Biochemist: Which surface of the DUF5655 domain-containing protein does this antibody Fv cover, and what does it offer a binder? Here are the sequences, with residues counted sequentially along each chain.
Target: MSEELSDFFALPPFKADEALVKLRRDLRELKPLAEKGTGELVRFEWKGLPVIELSLQAGDKPALAVSLAKKPSQRPDWLKQTLSSSADVRKWLDELKRSLKRWDDED
Starting binder, heavy-chain and light-chain: VH: QVQLVESGGGSVQPGRSLRLSCEASGFTFSTAMMHWVRQPPGKGLEWVSSILSGGGFIAYADSVKGRFTISRDNARNSLYLQMNSLRLEDTAFYYCAKLLPFIPGPENLFDYWGQGTLVTVSS VL: QSVLTQPPSASGTPGQRVTISCSGSSSNFDFGGVYWYQQLPGTAPKLLIYRNNERPSGVPDRFSGSRSGTSASLAISGLRSEDEADYYCAAYDDDQLGVYVFGTGTKVTVL

Predicted starting complex, target first:
């Protein structure tokens, strides 16, 4: 008699605020990223160039708004995404790590 | 509309325990970072503890670490503060609050505060 | 724990401009910015300013905030008797995620 309870409790709602805290900690440990910001959003730079922007998405549905530079530059072209699950965050973080390797190889 | 209602305050002797509760309504509690803030009578505000929406990240003021435990029940829209090993200096009004998050977010955000519950610790 | 330091008191006559300082650190102010609260006697605090200089809906524009480096300021223009209250700056501590700090508080008296 636990089938409906299993379905009812399958996955907890995405906790975007906690995901942002965890992601920020993870990014602080990825060299050569350096966190910069003045209170409007979370920003990271790669060797002085803006490459990451993060914020909580407005509205009732918990999500992260994230931007990743296509290439490091003073005014990069941004790949913008909305992350609504832990899986989305893991996928985005994997993409970031591939970008970091690529940028390091091309530098 | 928005309400935060604290309860569980009272008078106790040093070394005893109290548990504070806060019932929330009028906003989406399960996605909000929540706080306890205290104010000794006639004195300034002191932040006590914060808990993020899922309970996975918690912070405490140094003055209460190891003695106080914050928790939440999102199904009941409730925030709690378990206060153990109470001291004279813990005497204060205790506010339940929803403060703006540290990450800049949507416009038109407001903080919400309860009216406070008094905890008196005295011999 | 970090400390946000304010003068204990400030005063002015009706119509004057009063400013209140708040001294912190870059770990307080560089992320999230400075918040300001008004606490009228016998009431819970009310948010006046967030992100250094932003006003929530319903807060009059005679309240303004600013930040320079590790110092922040609240200005009250056109001081009124109802502005007699305690004022607190506040900020998150960026070095310890989730940690919040209130300033020491300033009592504003209207003469």
């Amino acid at each position: 008699m636990s089938e409906e309870l299993s379905d009812f409790f399958a996955l907890p709602p995405f906790k975007a605020d906690e995901a942002l805290v965890k992601l920020r900690r993870d990014l602080r440990e990825l060299k050569p990223l350096a966190e910069k910001g003045t209170g409007e959003l979370v920003r990271f730079e790669w060797k002085g160039l803006p490459v990451i922007e993060l914020s909580l998405q407005a509205g009732d549905k918990p999500a992260l708004a994230v931007s990743l530079a296509k290439k490091p530059s003073q005014r990069p072209d941004w790949l913008k995404q909305t992350l609504s699950s832990s899986a989305d965050v893991r996928k985005w973080l994997d993409e970031l790590k591939r970008s970091l390797k690529r940028w390091d190889d091309e530098d | 509309q928005v309400q935060l209602v604290e309860s569980g305050g009272g008078s106790v002797q040093p070394g005893r325990s109290l548990r504070l509760s806060c019932e929330a309504s009028g906003f989406t509690f399960s996605t909000a970072m929540m706080h306890w803030v205290r104010q000794p009578p006639g004195k300034g505000l002191e932040w006590v503890s914060s808990i993020l929406s899922g309970g996975g990240f918690i912070a405490y003021a140094d003055s209460v670490k190891g003695r106080f435990t914050i928790s939440r029940d999102n199904a009941r829209n409730s925030l709690y503060l378990q206060m153990n090993s109470l001291r004279l200096e813990d005497t204060a009004f205790y506010y339940c609050a929803k403060l703006l998050p540290f990450i800049p977010g949507p416009e038109n955000l407001f903080d919400y505060w309860g009216q406070g519950t008094l905890v008196t610790v005295s011999s | 724990q970090s400390v946000l330091t304010q003068p204990p008191s400030a005063s002015g006559t009706p119509g004057q401009r009063v400013t209140i300082s708040c001294s912190g650190s870059s770990s307080n102010f560089d992320f999230g910015g400075v918040y300001w609260y008004q606490q009228l006697p016998g009431t819970a605090p009310k948010l006046l300013i967030y992100r250094n200089n932003e006003r929530p809906s319903g807060v009059p524009d005679r309240f303004s905030g600013s930040r320079s480096g590790t110092s922040a300021s609240l200005a009250i223009s056109g001081l009124r008797s109802e502005d007699e209250a305690d004022y607190y700056c506040a900020a998150y501590d960026d070095d310890q995620l989730g940690v919040y700090v209130f300033g020491t508080g300033t009592k504003v008296t209207v003469l």

Structural biologist: It covers a helical face running from Asp17 to Arg28, plus neighbouring loops and strands around Glu35 to Val42 and Leu56 to Pro62. The surface is mixed: acidic Asp17 and Glu18 at one end, basic Arg24, Arg25 and Arg28 further along, and greasy patches at Leu20, Val21, Leu41 and Val42. In the starting model, heavy-chain residues 52 to 57 lie along the helix, heavy-chain residues 102 to 106 reach the greasy patches, and the light-chain sits near the arginines. All of this is modelled, and every shift in binding is a computed forecast, not a measurement.

Biochemist: Start with heavy-chain Phe102, which packs against target Val21. What's the likely effect of Phe102Glu?

Structural biologist: A gain in binding is predicted, so this variant becomes the current lead. Glu102 forms a salt bridge with target Arg24, while some neighbouring heavy-chain contacts with Leu41 and Leu56 disappear. Probably the acid suits this basic stretch better than a greasy ring does.

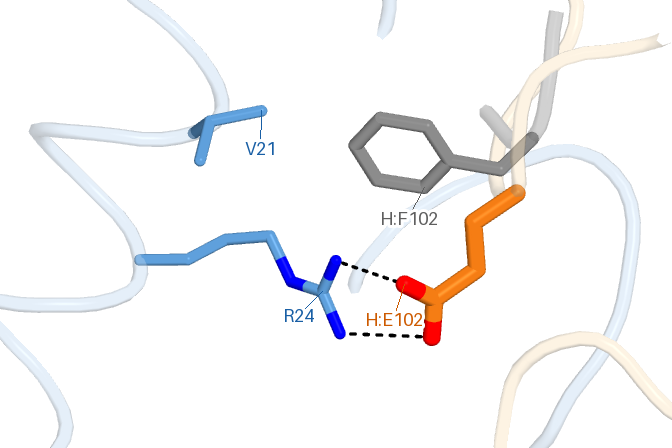
Heavy-chain Phe102Glu near target Val21 and Arg24, with the old side chain gray, the new one orange and the target blue. Throughout, dashed lines are the polar contacts of just the one model drawn; only those that persist from model to model count as bonds in the text.

Biochemist: Next door, heavy-chain Ile103 packs on target Leu20, Leu41 and Val42. Would the Ile103Phe variant bind better or worse than the current lead?

Structural biologist: Worse, by prediction, so the lead stays as it is. Phe103 keeps Leu41 and Val42 but swaps Leu20 for Glu40. A charged residue is a less natural partner for a greasy ring, which may be part of the cost.

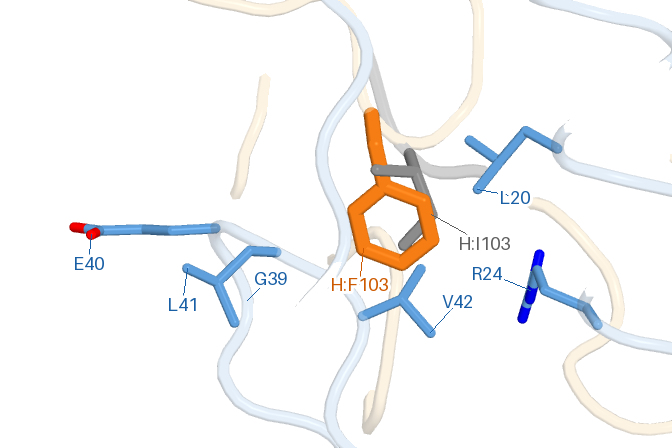
Heavy-chain Ile103Phe beside target Leu20, Arg24, Gly39, Glu40, Leu41 and Val42.

Biochemist: Now three substitutions together: heavy-chain Gly56Asp and Phe57Trp, with light-chain Asp30Asn. Gly56 makes a backbone hydrogen bond to target Glu18, Phe57 packs on Val21 and Arg25, and Asp30 only grazes Gly37 and Thr38. Should I expect them to leave binding intact, or change it?

Structural biologist: Change it, for the better, according to the model, and all three carry forward. Asp56 keeps the backbone bond, though its acid sits near the like-charged Glu18. Trp57 adds Lys22 to its contacts, and Asn30 still hardly meets the target. The larger aromatic surface of Trp may help, but the substitutions came together, so none can claim the credit.

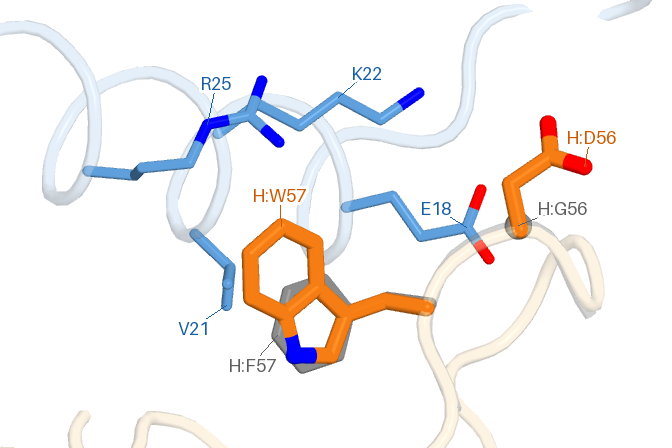
Heavy-chain Gly56Asp and Phe57Trp near target Glu18, Val21, Lys22 and Arg25.

Biochemist: Another trio: heavy-chain Ser53Val and Glu102Pro, with light-chain Phe31Ile. Ser53 hydrogen-bonds to target Asp17 through both backbone and side chain, Glu102 holds its salt bridge with Arg24, and Phe31 packs on Glu35, Lys36 and Gly37. What's the likely effect?

Structural biologist: A large loss in predicted binding, so the lead is unchanged. The model gives no trustworthy placement for this variant, so there are no new contacts to read. Valine cannot replace serine's side-chain hydrogen bond, and proline has no charge to offer Arg24. Either could hurt, but the trio doesn't say how much each matters.

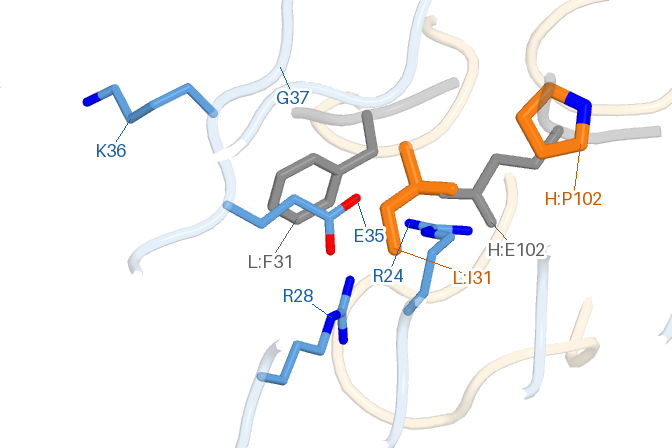
Light-chain Phe31Ile and heavy-chain Glu102Pro, laid onto the earlier design's pose, near target Arg24, Arg28, Glu35, Lys36 and Gly37.

Biochemist: Back to heavy-chain Ile103, now in the lead carrying Asp56, Trp57 and light-chain Asn30. It packs on target Leu20 and Val42. Would the Ile103Phe variant bind better or worse than this lead?

Structural biologist: Better, the prediction says, and Phe103 joins the lead. This time the ring packs on Arg24, Leu41 and Val42. Its larger surface probably pays off here, whereas the same substitution was forecast to hurt in the earlier background. The value of this side chain seems to depend on its surroundings.

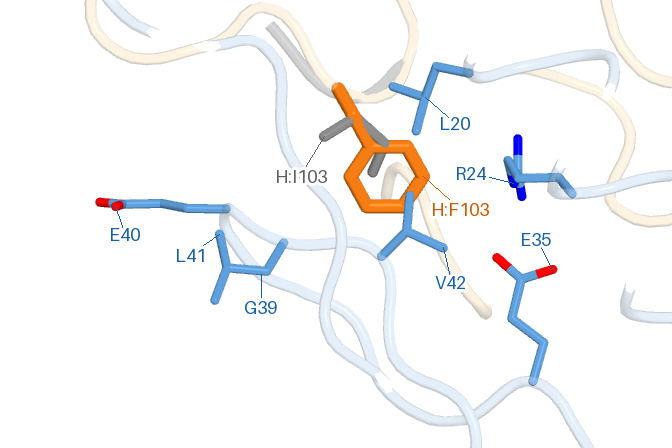
Heavy-chain Ile103Phe in the updated lead, near target Leu20, Arg24, Glu35, Gly39, Glu40, Leu41 and Val42.

Biochemist: Heavy-chain Leu52 packs on target Asp17, Glu18 and Val21. Should I expect Leu52Tyr to leave binding intact, or change it?

Structural biologist: Change it, for the worse, and by a large predicted margin; Leu52 stays. The model can't settle on a placement, so the new contacts are unknown. Tyrosine is bulkier than leucine, and there may not be room for it.

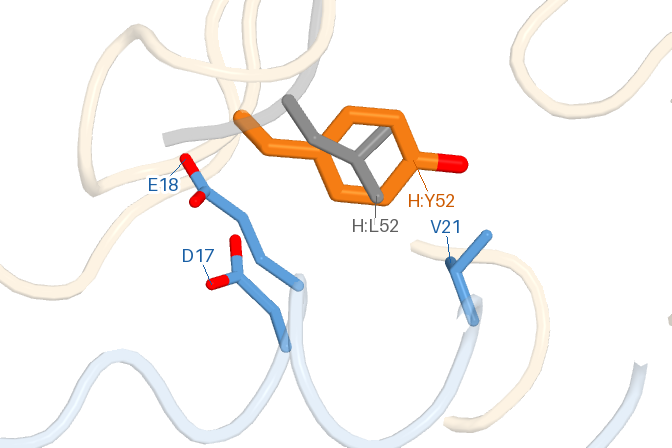
Heavy-chain Leu52Tyr near target Asp17, Glu18 and Val21.

Biochemist: Heavy-chain Gly55 gives a backbone hydrogen bond to target Glu18. What's the likely effect of Gly55Leu?

Structural biologist: Likely a severe loss in binding, so glycine is kept. Again no reliable placement emerges. Leucine brings a sizeable greasy side chain where glycine has none, and that bulk may be hard to fit beside the helix.

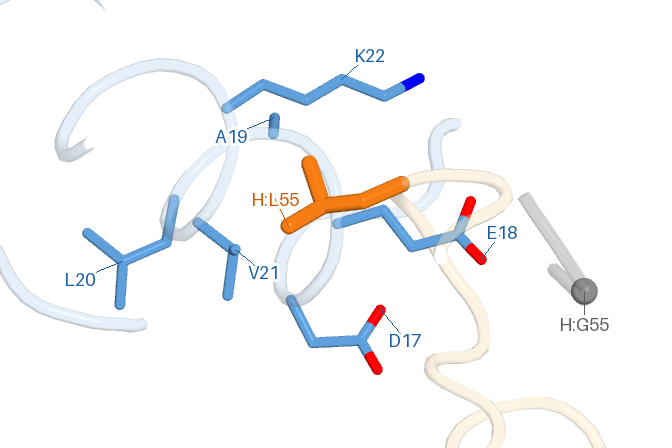
Heavy-chain Gly55Leu, laid onto the earlier design's pose, near target Asp17, Glu18, Ala19, Leu20, Val21 and Lys22.

Biochemist: Heavy-chain Ser30 makes a backbone hydrogen bond to target Lys15. Would the Ser30Thr variant bind better or worse than the current lead?

Structural biologist: Neither; the two are predicted to be about the same, and the lead keeps serine. Thr30 has no steady contact with the target. Losing the Lys15 bond at so little cost suggests that it contributes little.

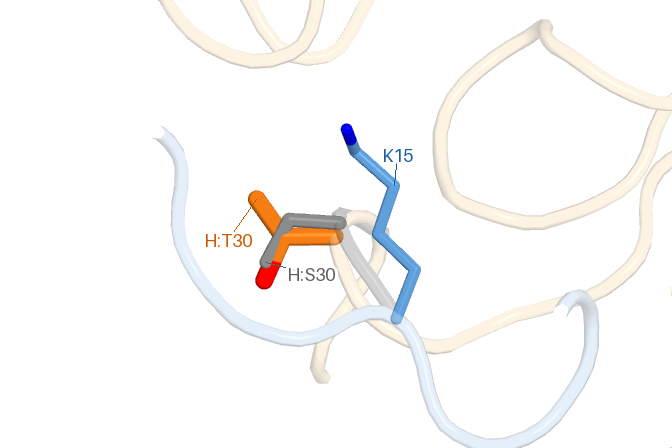
Heavy-chain Ser30Thr near target Lys15.

Biochemist: Three at once: heavy-chain Trp57Met and Phe103Leu, with light-chain Phe31Glu. Trp57 packs on target Val21, Lys22 and Arg25, Phe103 on Arg24, Leu41 and Val42, and Phe31 on Glu35 and Lys36. Should I expect binding to stay intact, or change?

Structural biologist: Change, much for the worse, on the computed ranking; the lead stands. Met57 loses Arg25, Leu103 moves to Asp17 and Val21, and Glu31 makes a backbone hydrogen bond to Thr38. The unchanged heavy-chain Glu102 also loses its salt bridge with Arg24. Two aromatic rings are gone from the heavy-chain and a negative charge has arrived near Glu35, but the blame can't be divided.

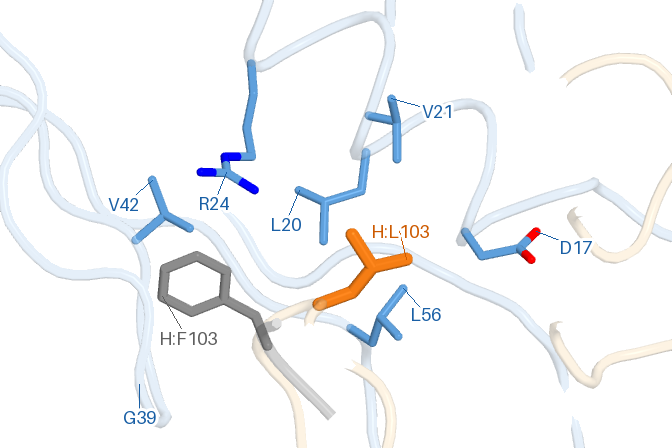
Heavy-chain Phe103Leu near target Asp17, Leu20, Val21, Arg24, Gly39, Val42 and Leu56.

Biochemist: Heavy-chain Leu52 again, packed on target Asp17, Glu18 and Val21. What's the likely effect of Leu52Met?

Structural biologist: No real change is expected, so leucine remains in the lead. Met52 packs on the same three residues. Both side chains are greasy and similar in size, which probably explains the tie.

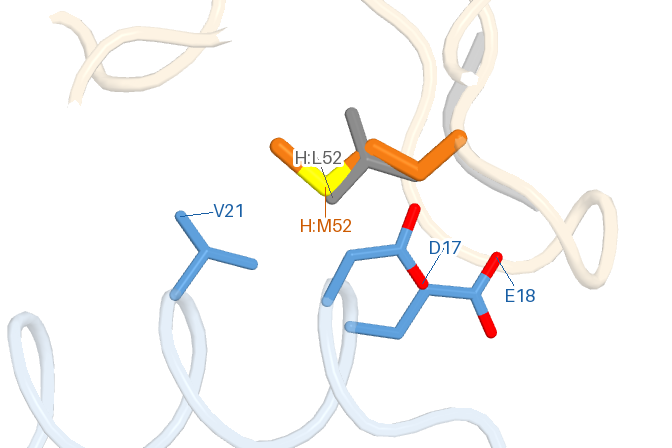
Heavy-chain Leu52Met near target Asp17, Glu18 and Val21.

Biochemist: Another combination: heavy-chain Trp57Leu and Phe103Pro, with light-chain Leu97Ile. Trp57 and Phe103 make the contacts already described, and Leu97 packs on target Val21, Arg24, Arg25 and Arg28. Would this variant bind better or worse than the current lead?

Structural biologist: Far worse, by prediction, and nothing carries over. Leu57 and Ile97 each lose Arg25, while Pro103 keeps only Val42. Swapping two large aromatic side chains for smaller ones probably costs contact area, though the share of each substitution is unresolved.

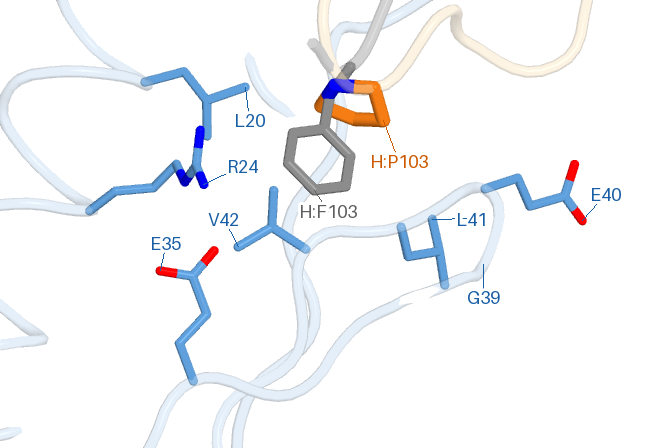
Heavy-chain Phe103Pro near target Leu20, Arg24, Glu35, Gly39, Glu40, Leu41 and Val42.

Biochemist: Heavy-chain Gly54 makes a backbone hydrogen bond to target Glu18. Should I expect Gly54Ser to leave binding intact, or change it?

Structural biologist: Change it, for the worse, with a large predicted drop; glycine stays. Ser54 loses that bond and only brushes Glu18 and Lys22. Even a small side chain may be too much here.

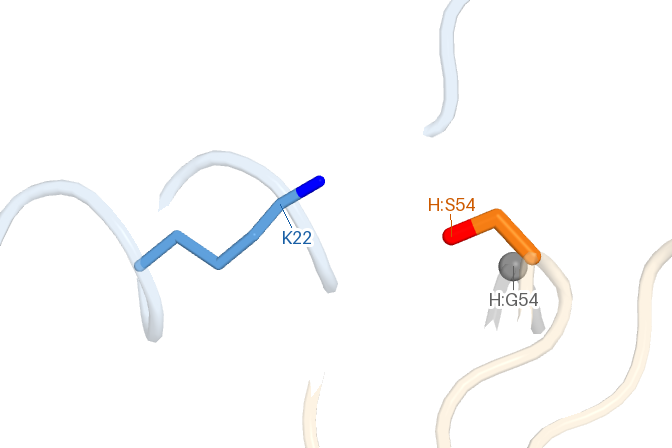
Heavy-chain Gly54Ser near target Lys22, with the old binder laid onto the new pose.

Biochemist: Light-chain Asn52 sits at the margin, just grazing target Thr38. What's the likely effect of Asn52Thr?

Structural biologist: Likely no real change, so the lead keeps asparagine. Thr52 has no steady contact with the target. One small polar residue replaces another at a spot that contributes little.

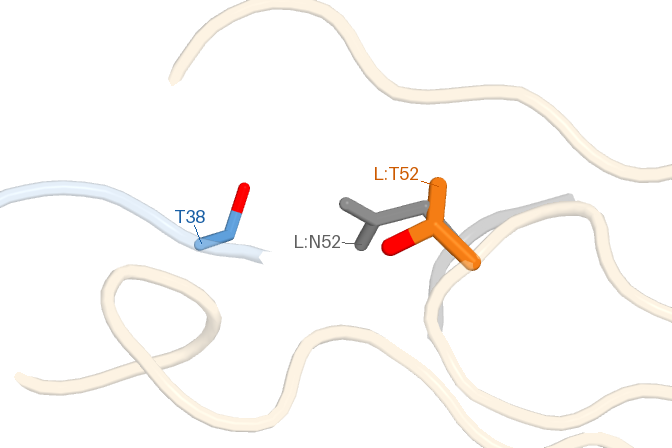
Light-chain Asn52Thr near target Thr38.

Biochemist: Heavy-chain Glu102 holds the salt bridge with target Arg24. Would the Glu102Leu variant bind better or worse than the current lead?

Structural biologist: Much worse, according to the model, so glutamate stays. Leu102 scarcely meets Arg24, and neighbouring Phe103 loses its contact with that arginine too. Leucine has no charge to pair with Arg24, the likeliest reason for the drop.

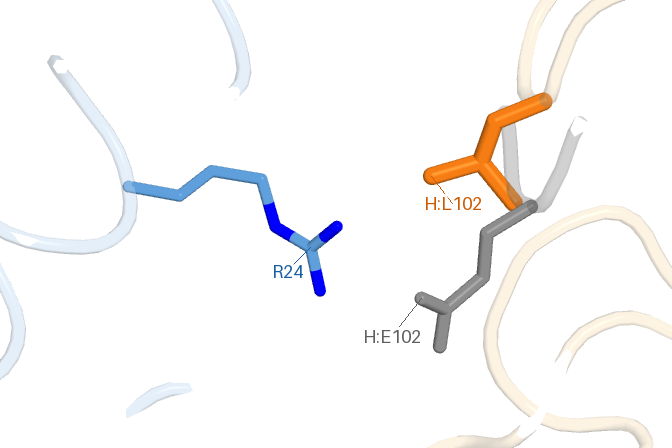
Heavy-chain Glu102Leu near target Arg24.

Biochemist: Heavy-chain Phe103Pro, this time alone. Phe103 packs on target Arg24, Leu41 and Val42. Should I expect binding to stay intact, or change?

Structural biologist: Change, for the worse, in the prediction; phenylalanine is retained. Pro103 touches Glu40 and Val42, losing Arg24 and Leu41. The smaller, non-aromatic side chain probably covers less of the patch. On its own, then, this substitution is unfavorable, so it may have contributed to the loss in the earlier combination.

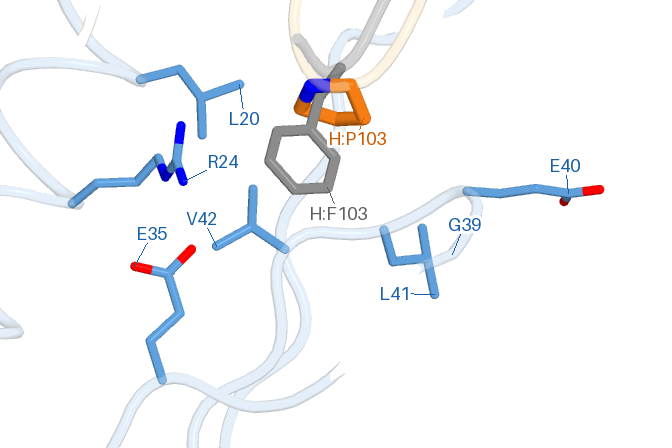
Heavy-chain Phe103Pro as a single substitution, near target Leu20, Arg24, Glu35, Gly39, Glu40, Leu41 and Val42.

Biochemist: Light-chain Asp94 makes a backbone hydrogen bond to target Arg28. What's the likely effect of Asp94Leu?

Structural biologist: Likely a large loss in binding, so aspartate stays. Leu94 keeps the backbone bond, but the whole pose shifts, and heavy-chain Trp57 and Pro106 lose contacts with Lys22 and Ala58. Removing a negative charge close to the arginines is a plausible cause.

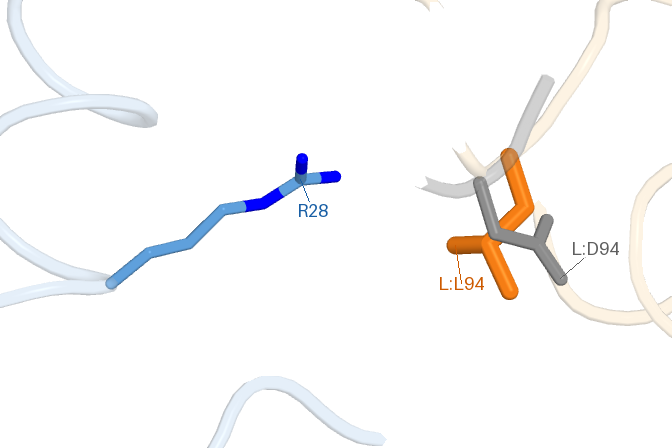
Light-chain Asp94Leu near target Arg28.

Biochemist: So which design stands as the overall best?

Structural biologist: The lead carrying heavy-chain Gly56Asp, Phe57Trp, Phe102Glu and Ile103Phe, with light-chain Asp30Asn. It is predicted to bind far better than the starting design, and its modelled interface is confident.
Best design, heavy-chain and light-chain: VH: QVQLVESGGGSVQPGRSLRLSCEASGFTFSTAMMHWVRQPPGKGLEWVSSILSGGDWIAYADSVKGRFTISRDNARNSLYLQMNSLRLEDTAFYYCAKLLPEFPGPENLFDYWGQGTLVTVSS VL: QSVLTQPPSASGTPGQRVTISCSGSSSNFNFGGVYWYQQLPGTAPKLLIYRNNERPSGVPDRFSGSRSGTSASLAISGLRSEDEADYYCAAYDDDQLGVYVFGTGTKVTVL

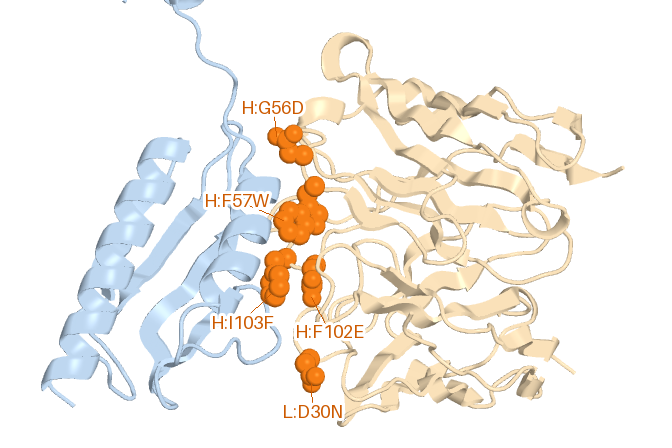
The whole complex, target pale blue and binder pale orange, with side chains that differ from the start shown as orange spheres.

Biochemist: What does this target want from a binder?

Structural biologist: The predictions favor an acid at heavy-chain 102, facing target Arg24; phenylalanine and leucine there both fare worse. They also favor keeping light-chain Asp94 near the arginines. Heavy-chain 52 wants a mid-sized greasy side chain: leucine and methionine tie, while tyrosine fails. Heavy-chain 54 and 55 want glycine beside Glu18, so avoid adding side chains there.

At heavy-chain 103, phenylalanine is favored in the current background, but not in the earlier one, so retest it whenever its neighbours change. Trp57 belongs to the best design, yet it was only ever varied in combinations, so its own value is unsettled. The same caution covers heavy-chain Ser53 and Asp56, and light-chain Phe31 and Leu97. Heavy-chain 30 and light-chain 52 tolerate the conservative swaps tried, so they look like poor places to seek large gains.